# Substitutions in a nanobody against a putative Zn-ribbon protein

The target was a putative Zn-ribbon-containing protein involved in phosphonate metabolism.

Target sequence: MSDETRDSNGTALADGDNVTVIKDLKVKGTSSTIKRGTLVKGIRLTGNPDAVECRVEKIKGLVLRTEFLKKA

Starting nanobody, numbered sequentially: QLQLVESGGGLVQPGGSLRLSCEASGFTFRINDYAWYRQAPGKQRELVAFISKSGSTKYADSVKGRFTISRDNAKNTVYLQMNSLRPEDTAIYYCAKMDLSRDEVTRMYWGKGTPVTVSS

Backbone model:
């Protein structure tokens, strides 16, 4: 139960889910920012309940913290 | 130069054991989370085991009780002890790292993999 991956509202997340980002998130090592409200499709769970893997704007392998996500 | 190098794979009989190692270099080891994934031919890569920077662990249901992930911060190495191996454990095993120490979005980094074959 406590090991489940959940969005910022406590909603369970699964592989293939879509989420929206609830605040601007800077991408480390770049000048890019993922803006609040961005739809992220097809997430993958990582084993860390606090993070998912995803692709945004053709950048693969990004790790987003689930506290900044809302299930779409 | 950032590297994750897996080793310890090989051919083993069902019921046997292997210990995989993932040696890291080119970054601060202790602040990262690590995971082992595996991919069998024709199948999607799947999570096997996870260990956080604080030492918390999580396992896929298919390996619970048989596999143990661990880390040694002094040696910059992540391990996967695999016991009671079965033919369905046959795959290429990959080490991966995640840095969640800051609010910034980061990338997962993957090693090149080490093959494991479980066959009589």
């Amino acid at each position: 139960m406590s090991d489940e991956t959940r969005d910022s509202n406590g909603t369970a997340l699964a592989d293939g889910d879509n989420v929206t980002v609830i605040k601007d998130l800077k991408v480390k090592g770049t000048s890019s920012t993922i803006k609040r409200g961005t739809l992220v499709k097809g997430i993958r769970l990582t084993g860390n309940p606090d993070a998912v893997e995803c692709r945004v704007e053709k950048i693969k392998g990004l790790v987003l913290r689930t506290e900044f996500l809302k299930k779409a | 130069q950032l590297q994750l190098v897996e080793s310890g794979g090989g051919l083993v009989q069902p019921g046997g054991s292997l210990r995989l190692s993932c040696e890291a270099s080119g970054f601060t080891f202790r602040i990262n989370d690590y995971a082992w994934y595996r991919q069998a031919p024709g199948k999607q890569r799947e999570l096997v085991a996870f260990i956080s920077k604080s030492g918390s662990t999580k396992y896929a249901d298919s390996v619970k009780g048989r596999f143990t992930i661990s880390r040694d911060n002094a040696k910059n190495t992540v391990y996967l002890q695999m016991n009671s191996l079965r033919p369905e454990d046959t795959a290429i095993y990959y080490c991966a790292k995640m840095d969640l120490s800051r609010d910034e979005v980061t990338r997962m980094y993957w090693g090149k993999g080490t093959p494991v074959t479980v066959s009589s």

All structures and effects on binding came from computed models of the complex, not from measurements.

## Round 1: T106S

In the binder's CDR3, T106 rested against target K28 and shared a backbone hydrogen bond with target V63. Serine was expected to make little difference and was not kept. The backbone bond survived while the K28 contact disappeared, suggesting that threonine's methyl group was dispensable.

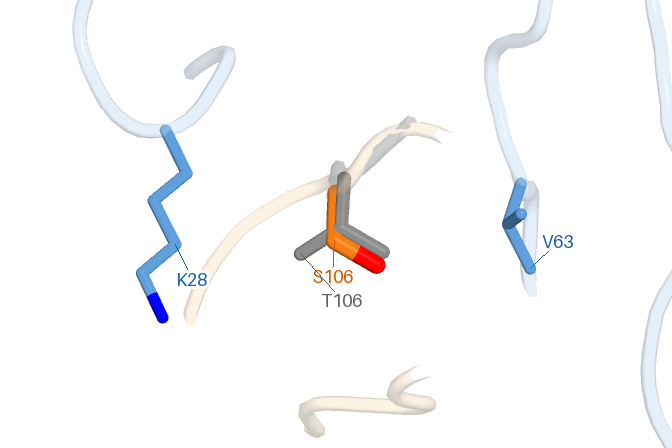
T106S beside target K28 and V63, with the old side chain gray, the new one orange and target residues blue. The close-ups each come from a single predicted structure, whose polar contacts are dashed; a bond that most other predictions lack is treated as absent in the text.

## Round 2: S101D

CDR3 residue S101 had no steady partner on the target. Aspartate was expected to help, and S101D entered the working design. The new carboxylate formed a salt bridge with target K28, so the gain probably came from pairing an unused position with a nearby positive charge.

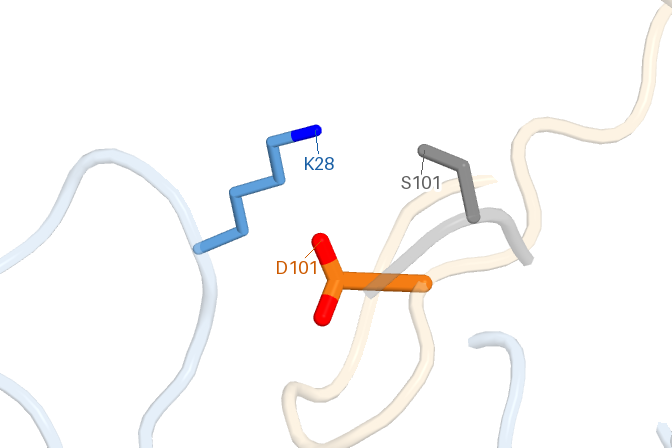
S101D with target K28.

## Round 3: M108R

M108, late in CDR3, lay against target E53 and V63, its backbone bonded to that of target G61. Arginine was expected to hurt badly and was discarded. The complex could not be modelled reliably. Despite the acidic E53 nearby, this partly nonpolar site may not accommodate a bulky charged group.

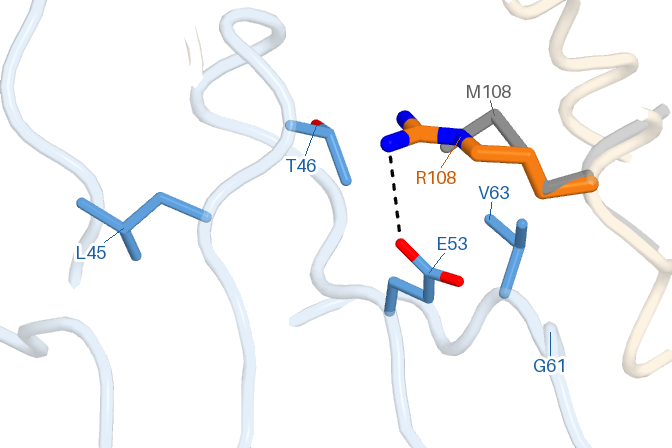
M108R among target L45, T46, E53, G61 and V63.

## Round 4: R102W

R102 in CDR3 only grazed target R65, E67 and F68. The working design kept arginine, since tryptophan was expected to hurt. The ring remained just as peripheral, while binder M98 lost target A51 and binder R107 lost target L62. Its bulk may have disturbed the loop without finding a pocket.

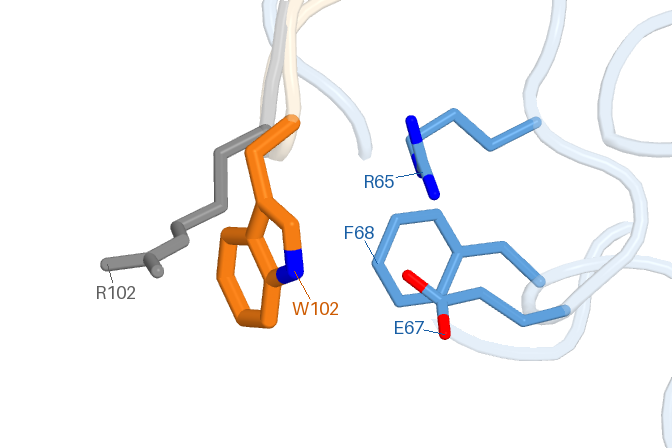
R102W near target R65, E67 and F68.

## Round 5: M98F

At the base of CDR3, M98 touched target T46, N48, A51 and V63. Phenylalanine was expected neither to help nor to hurt, and methionine stayed. The ring retained those partners except V63. Hydrogen bonds gained by binder R102 and R107 may have offset binder M108's lost contacts with target E53 and G61.

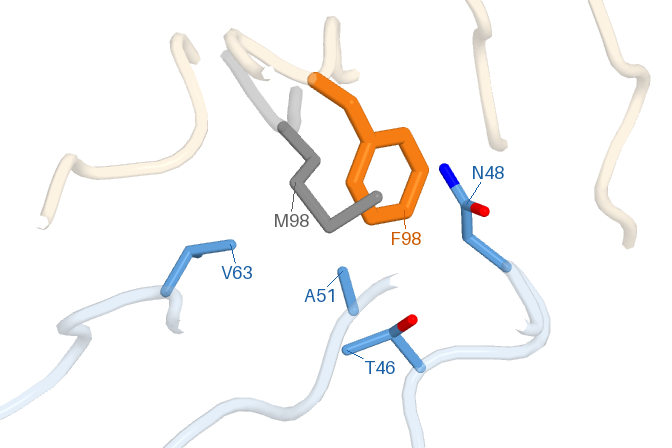
M98F with target T46, N48, A51 and V63.

## Round 6: T106Q

Glutamine replaced binder T106, which touched target K28 and bonded to the backbone of target V63. This was expected to hurt severely and was dropped. Both interactions persisted, although binder M98 lost target A51 and V63. Since serine was tolerated, length may have been the problem, but the contacts did not explain so large a penalty.

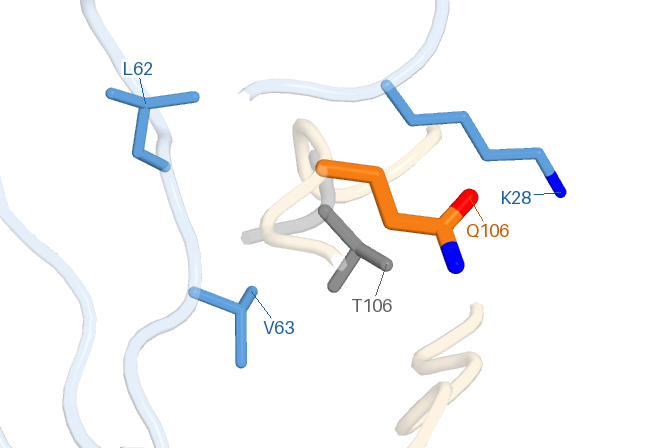
T106Q beside target K28, L62 and V63.

## Round 7: F50R

The ring of CDR2 residue F50 covered target G47 and N48. Arginine was expected to hurt and was set aside. It reached the same residues, while binder K58 lost its contact with target M1. A charged group was perhaps poorly compensated against this uncharged stretch of loop.

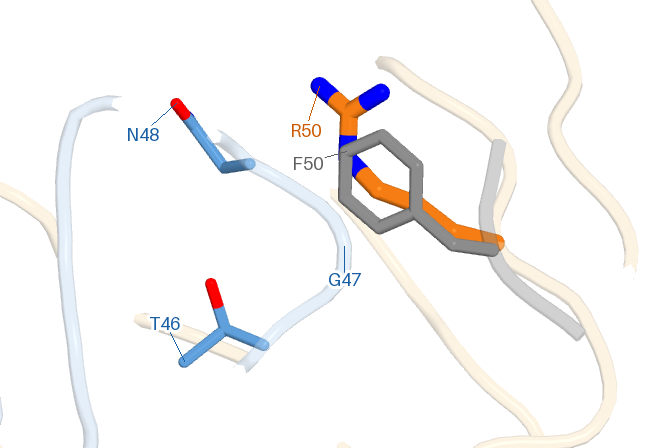
F50R against target T46, G47 and N48.

## Round 8: V105L

CDR3 residue V105 sat in a hydrophobic pocket of target L25, V27, I34, L62 and L64, with backbone bonds to target K26 and K28. Leucine was expected to hurt, so valine remained. The same contacts persisted and offered no explanation, though smaller, β-branched valine may better suit the pocket and backbone pairing.

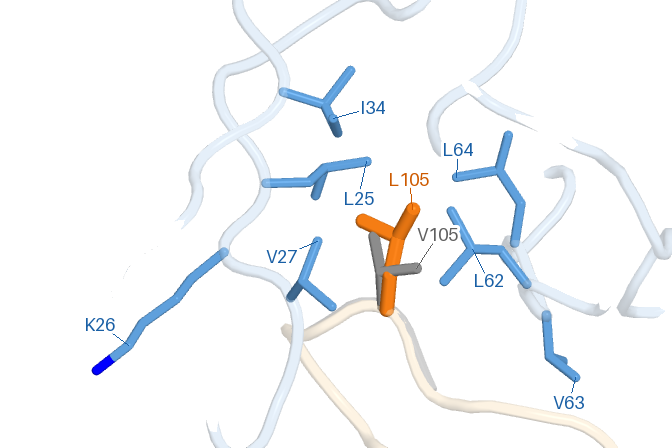
V105L among target L25, K26, V27, I34, L62, V63 and L64.

## Round 9: Y59H

Y59 in CDR2 made only glancing contact with target M1. No real change was expected from histidine, which was not adopted. It too merely brushed M1, suggesting that this position contributed little to the interface.

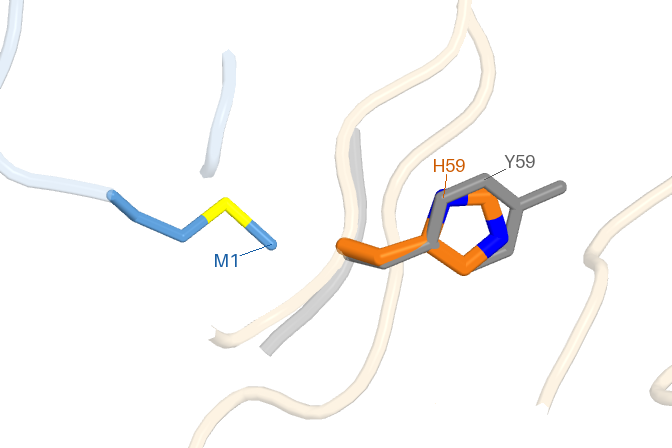
Y59H near target M1.

## Round 10: D99Y

CDR3 residue D99 formed a salt bridge with target K28. Tyrosine was expected to help, and D99Y joined S101D in the working design. Y99 had no steady target contact, but binder L100 gained target D50, and the backbone of binder R102 bonded to target R65. The benefit was probably indirect, through loop shape, with binder D101 already available to pair with K28.

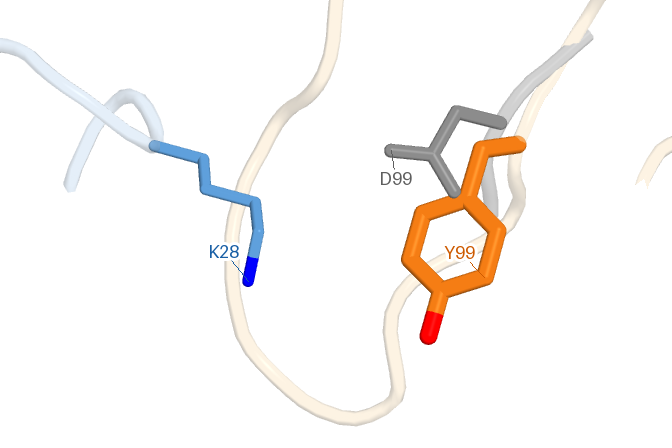
D99Y with target K28.

## Round 11: E104Y

E104 in CDR3 lay along target K26 and K28. Tyrosine was expected to leave binding about the same and was not carried forward. It touched both lysines, while binder R102 lost its bond to target R65. Contact with the lysines' long side chains may have mattered more here than charge.

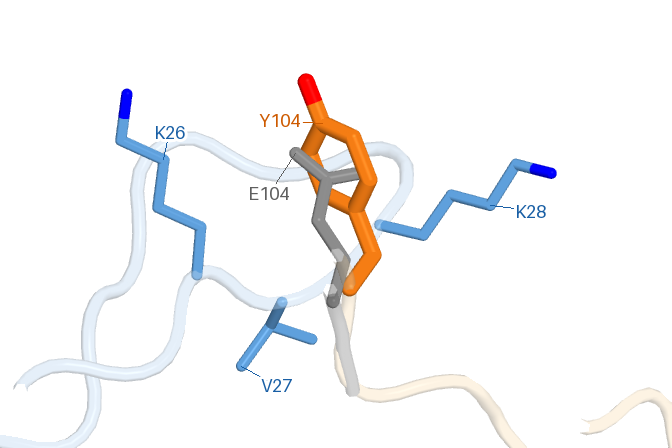
E104Y alongside target K26, V27 and K28.

## Round 12: L100K

CDR3 residue L100 nestled against target D50, A51 and R65. Lysine, expected to hurt greatly, was rejected. No dependable binding arrangement emerged. Losing hydrophobic packing while placing a positive charge near R65 plausibly outweighed any attraction to D50.

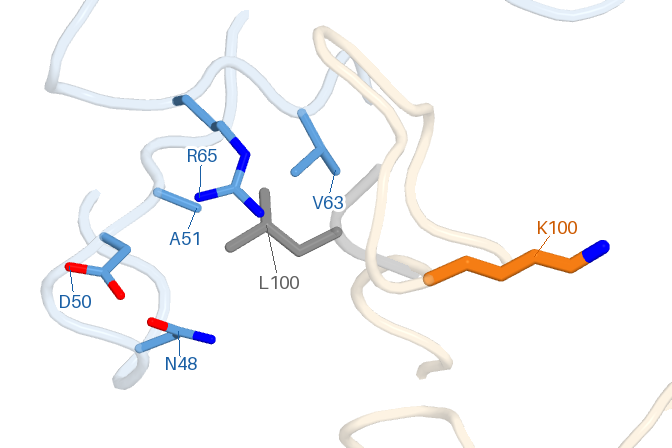
L100K laid onto the earlier design's pose, with target N48, D50, A51, V63 and R65.

## Round 13: R102P

Binder R102 hydrogen-bonded to target R65 through its backbone. The expected effect of proline was neutral, and the working design stood. P102 only skimmed target R65, E67 and F68, while binder K58 gained a bond to the backbone of target G47. Arginine thus seemed unnecessary here, although bulky tryptophan had been unfavorable.

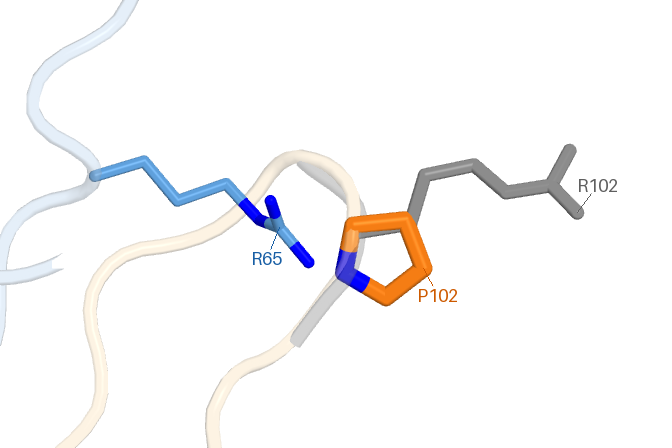
R102P next to target R65.

## Round 14: F50N/K58N/M98F

In CDR2, F50 touched target G47 and N48, and K58 touched G47; in CDR3, M98 met target T46, N48, A51 and V63. Together the substitutions were expected to help, and all entered the working design.

Binder N50 hydrogen-bonded to the backbone of target T46. Binder N58 bonded to target S2 and to the backbones of target D3 and G47, while binder F98 lay against target T46, N48 and V63. Short amides probably suited the exposed backbone of these loops. M98F alone had been neutral in an earlier design, which pointed toward the asparagines, but neither was tested separately.

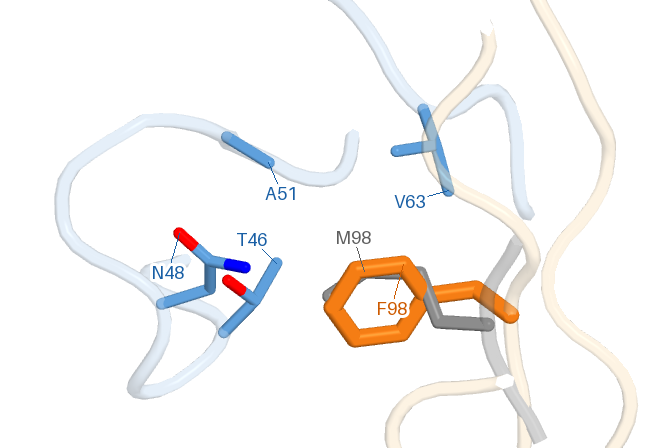
M98F among target T46, N48, A51 and V63.

## Round 15: N50D/F98M/D103E

Binder N50 bonded to the backbone of target T46, F98 contacted target T46, N48 and V63, and CDR3 residue D103 lightly touched target K23, L25 and F68. The combination was expected to hurt sharply and was abandoned. It gave no trustworthy model of the complex. Aspartate cannot donate a hydrogen bond as asparagine's amide does, a possible cause that could not be separated from the other substitutions.

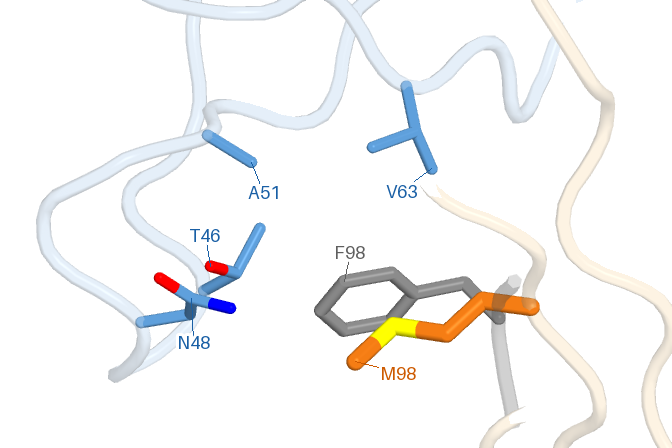
F98M with target T46, N48, A51 and V63.

## Round 16: N58L/V105I/R107V

Binder N58 bonded to target S2, D3 and G47, and binder V105 filled the hydrophobic pocket. CDR3 residue R107 touched target I59 and bonded to the backbone of target K60. This set was expected to hurt and was not retained.

Binder L58 met target M1, E4 and G47 without hydrogen bonds, I105 kept valine's contacts, and V107 hardly reached the target. Lost polar bonds were a likely cause, though no substitution was isolated.

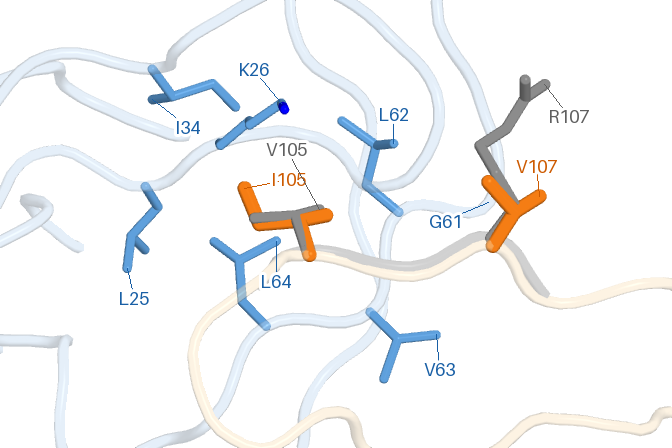
V105I/R107V with target L25, K26, I34, G61, L62, V63 and L64.

## The final design

The best design came from round 14 and carried F50N/K58N/M98F/D99Y/S101D. Together these were expected to help greatly relative to the start, and the interface was predicted with confidence.

Final sequence: QLQLVESGGGLVQPGGSLRLSCEASGFTFRINDYAWYRQAPGKQRELVANISKSGSTNYADSVKGRFTISRDNAKNTVYLQMNSLRPEDTAIYYCAKFYLDRDEVTRMYWGKGTPVTVSS

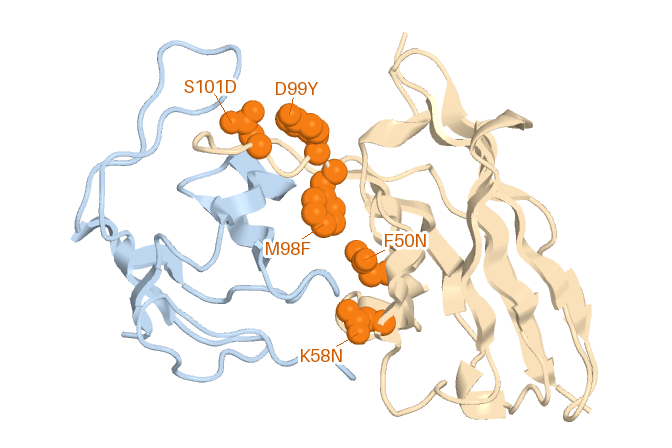
The whole final complex, with the target pale blue, the binder pale orange and side chains that differ from the start as orange spheres.

## What this target wants from a binder

The predictions favored a CDR3 that paired its backbone with target K26, K28, G61 and V63, with binder V105 in the hydrophobic pocket, nonpolar L100 and M108, and a small threonine or serine at 106. They also favored aspartate at binder 101, facing target K28, and tyrosine at 99, apparently acting indirectly. In CDR2, asparagines at 50 and 58, introduced together with F98, supplied hydrogen bonds to the target's N-terminus and T46–G47 loop.

The models disfavored positive side chains at binder 50, 100 and 108, and the larger tryptophan at 102, leucine at 105 and glutamine at 106. Combinations that removed either CDR2 asparagine were also expected to hurt.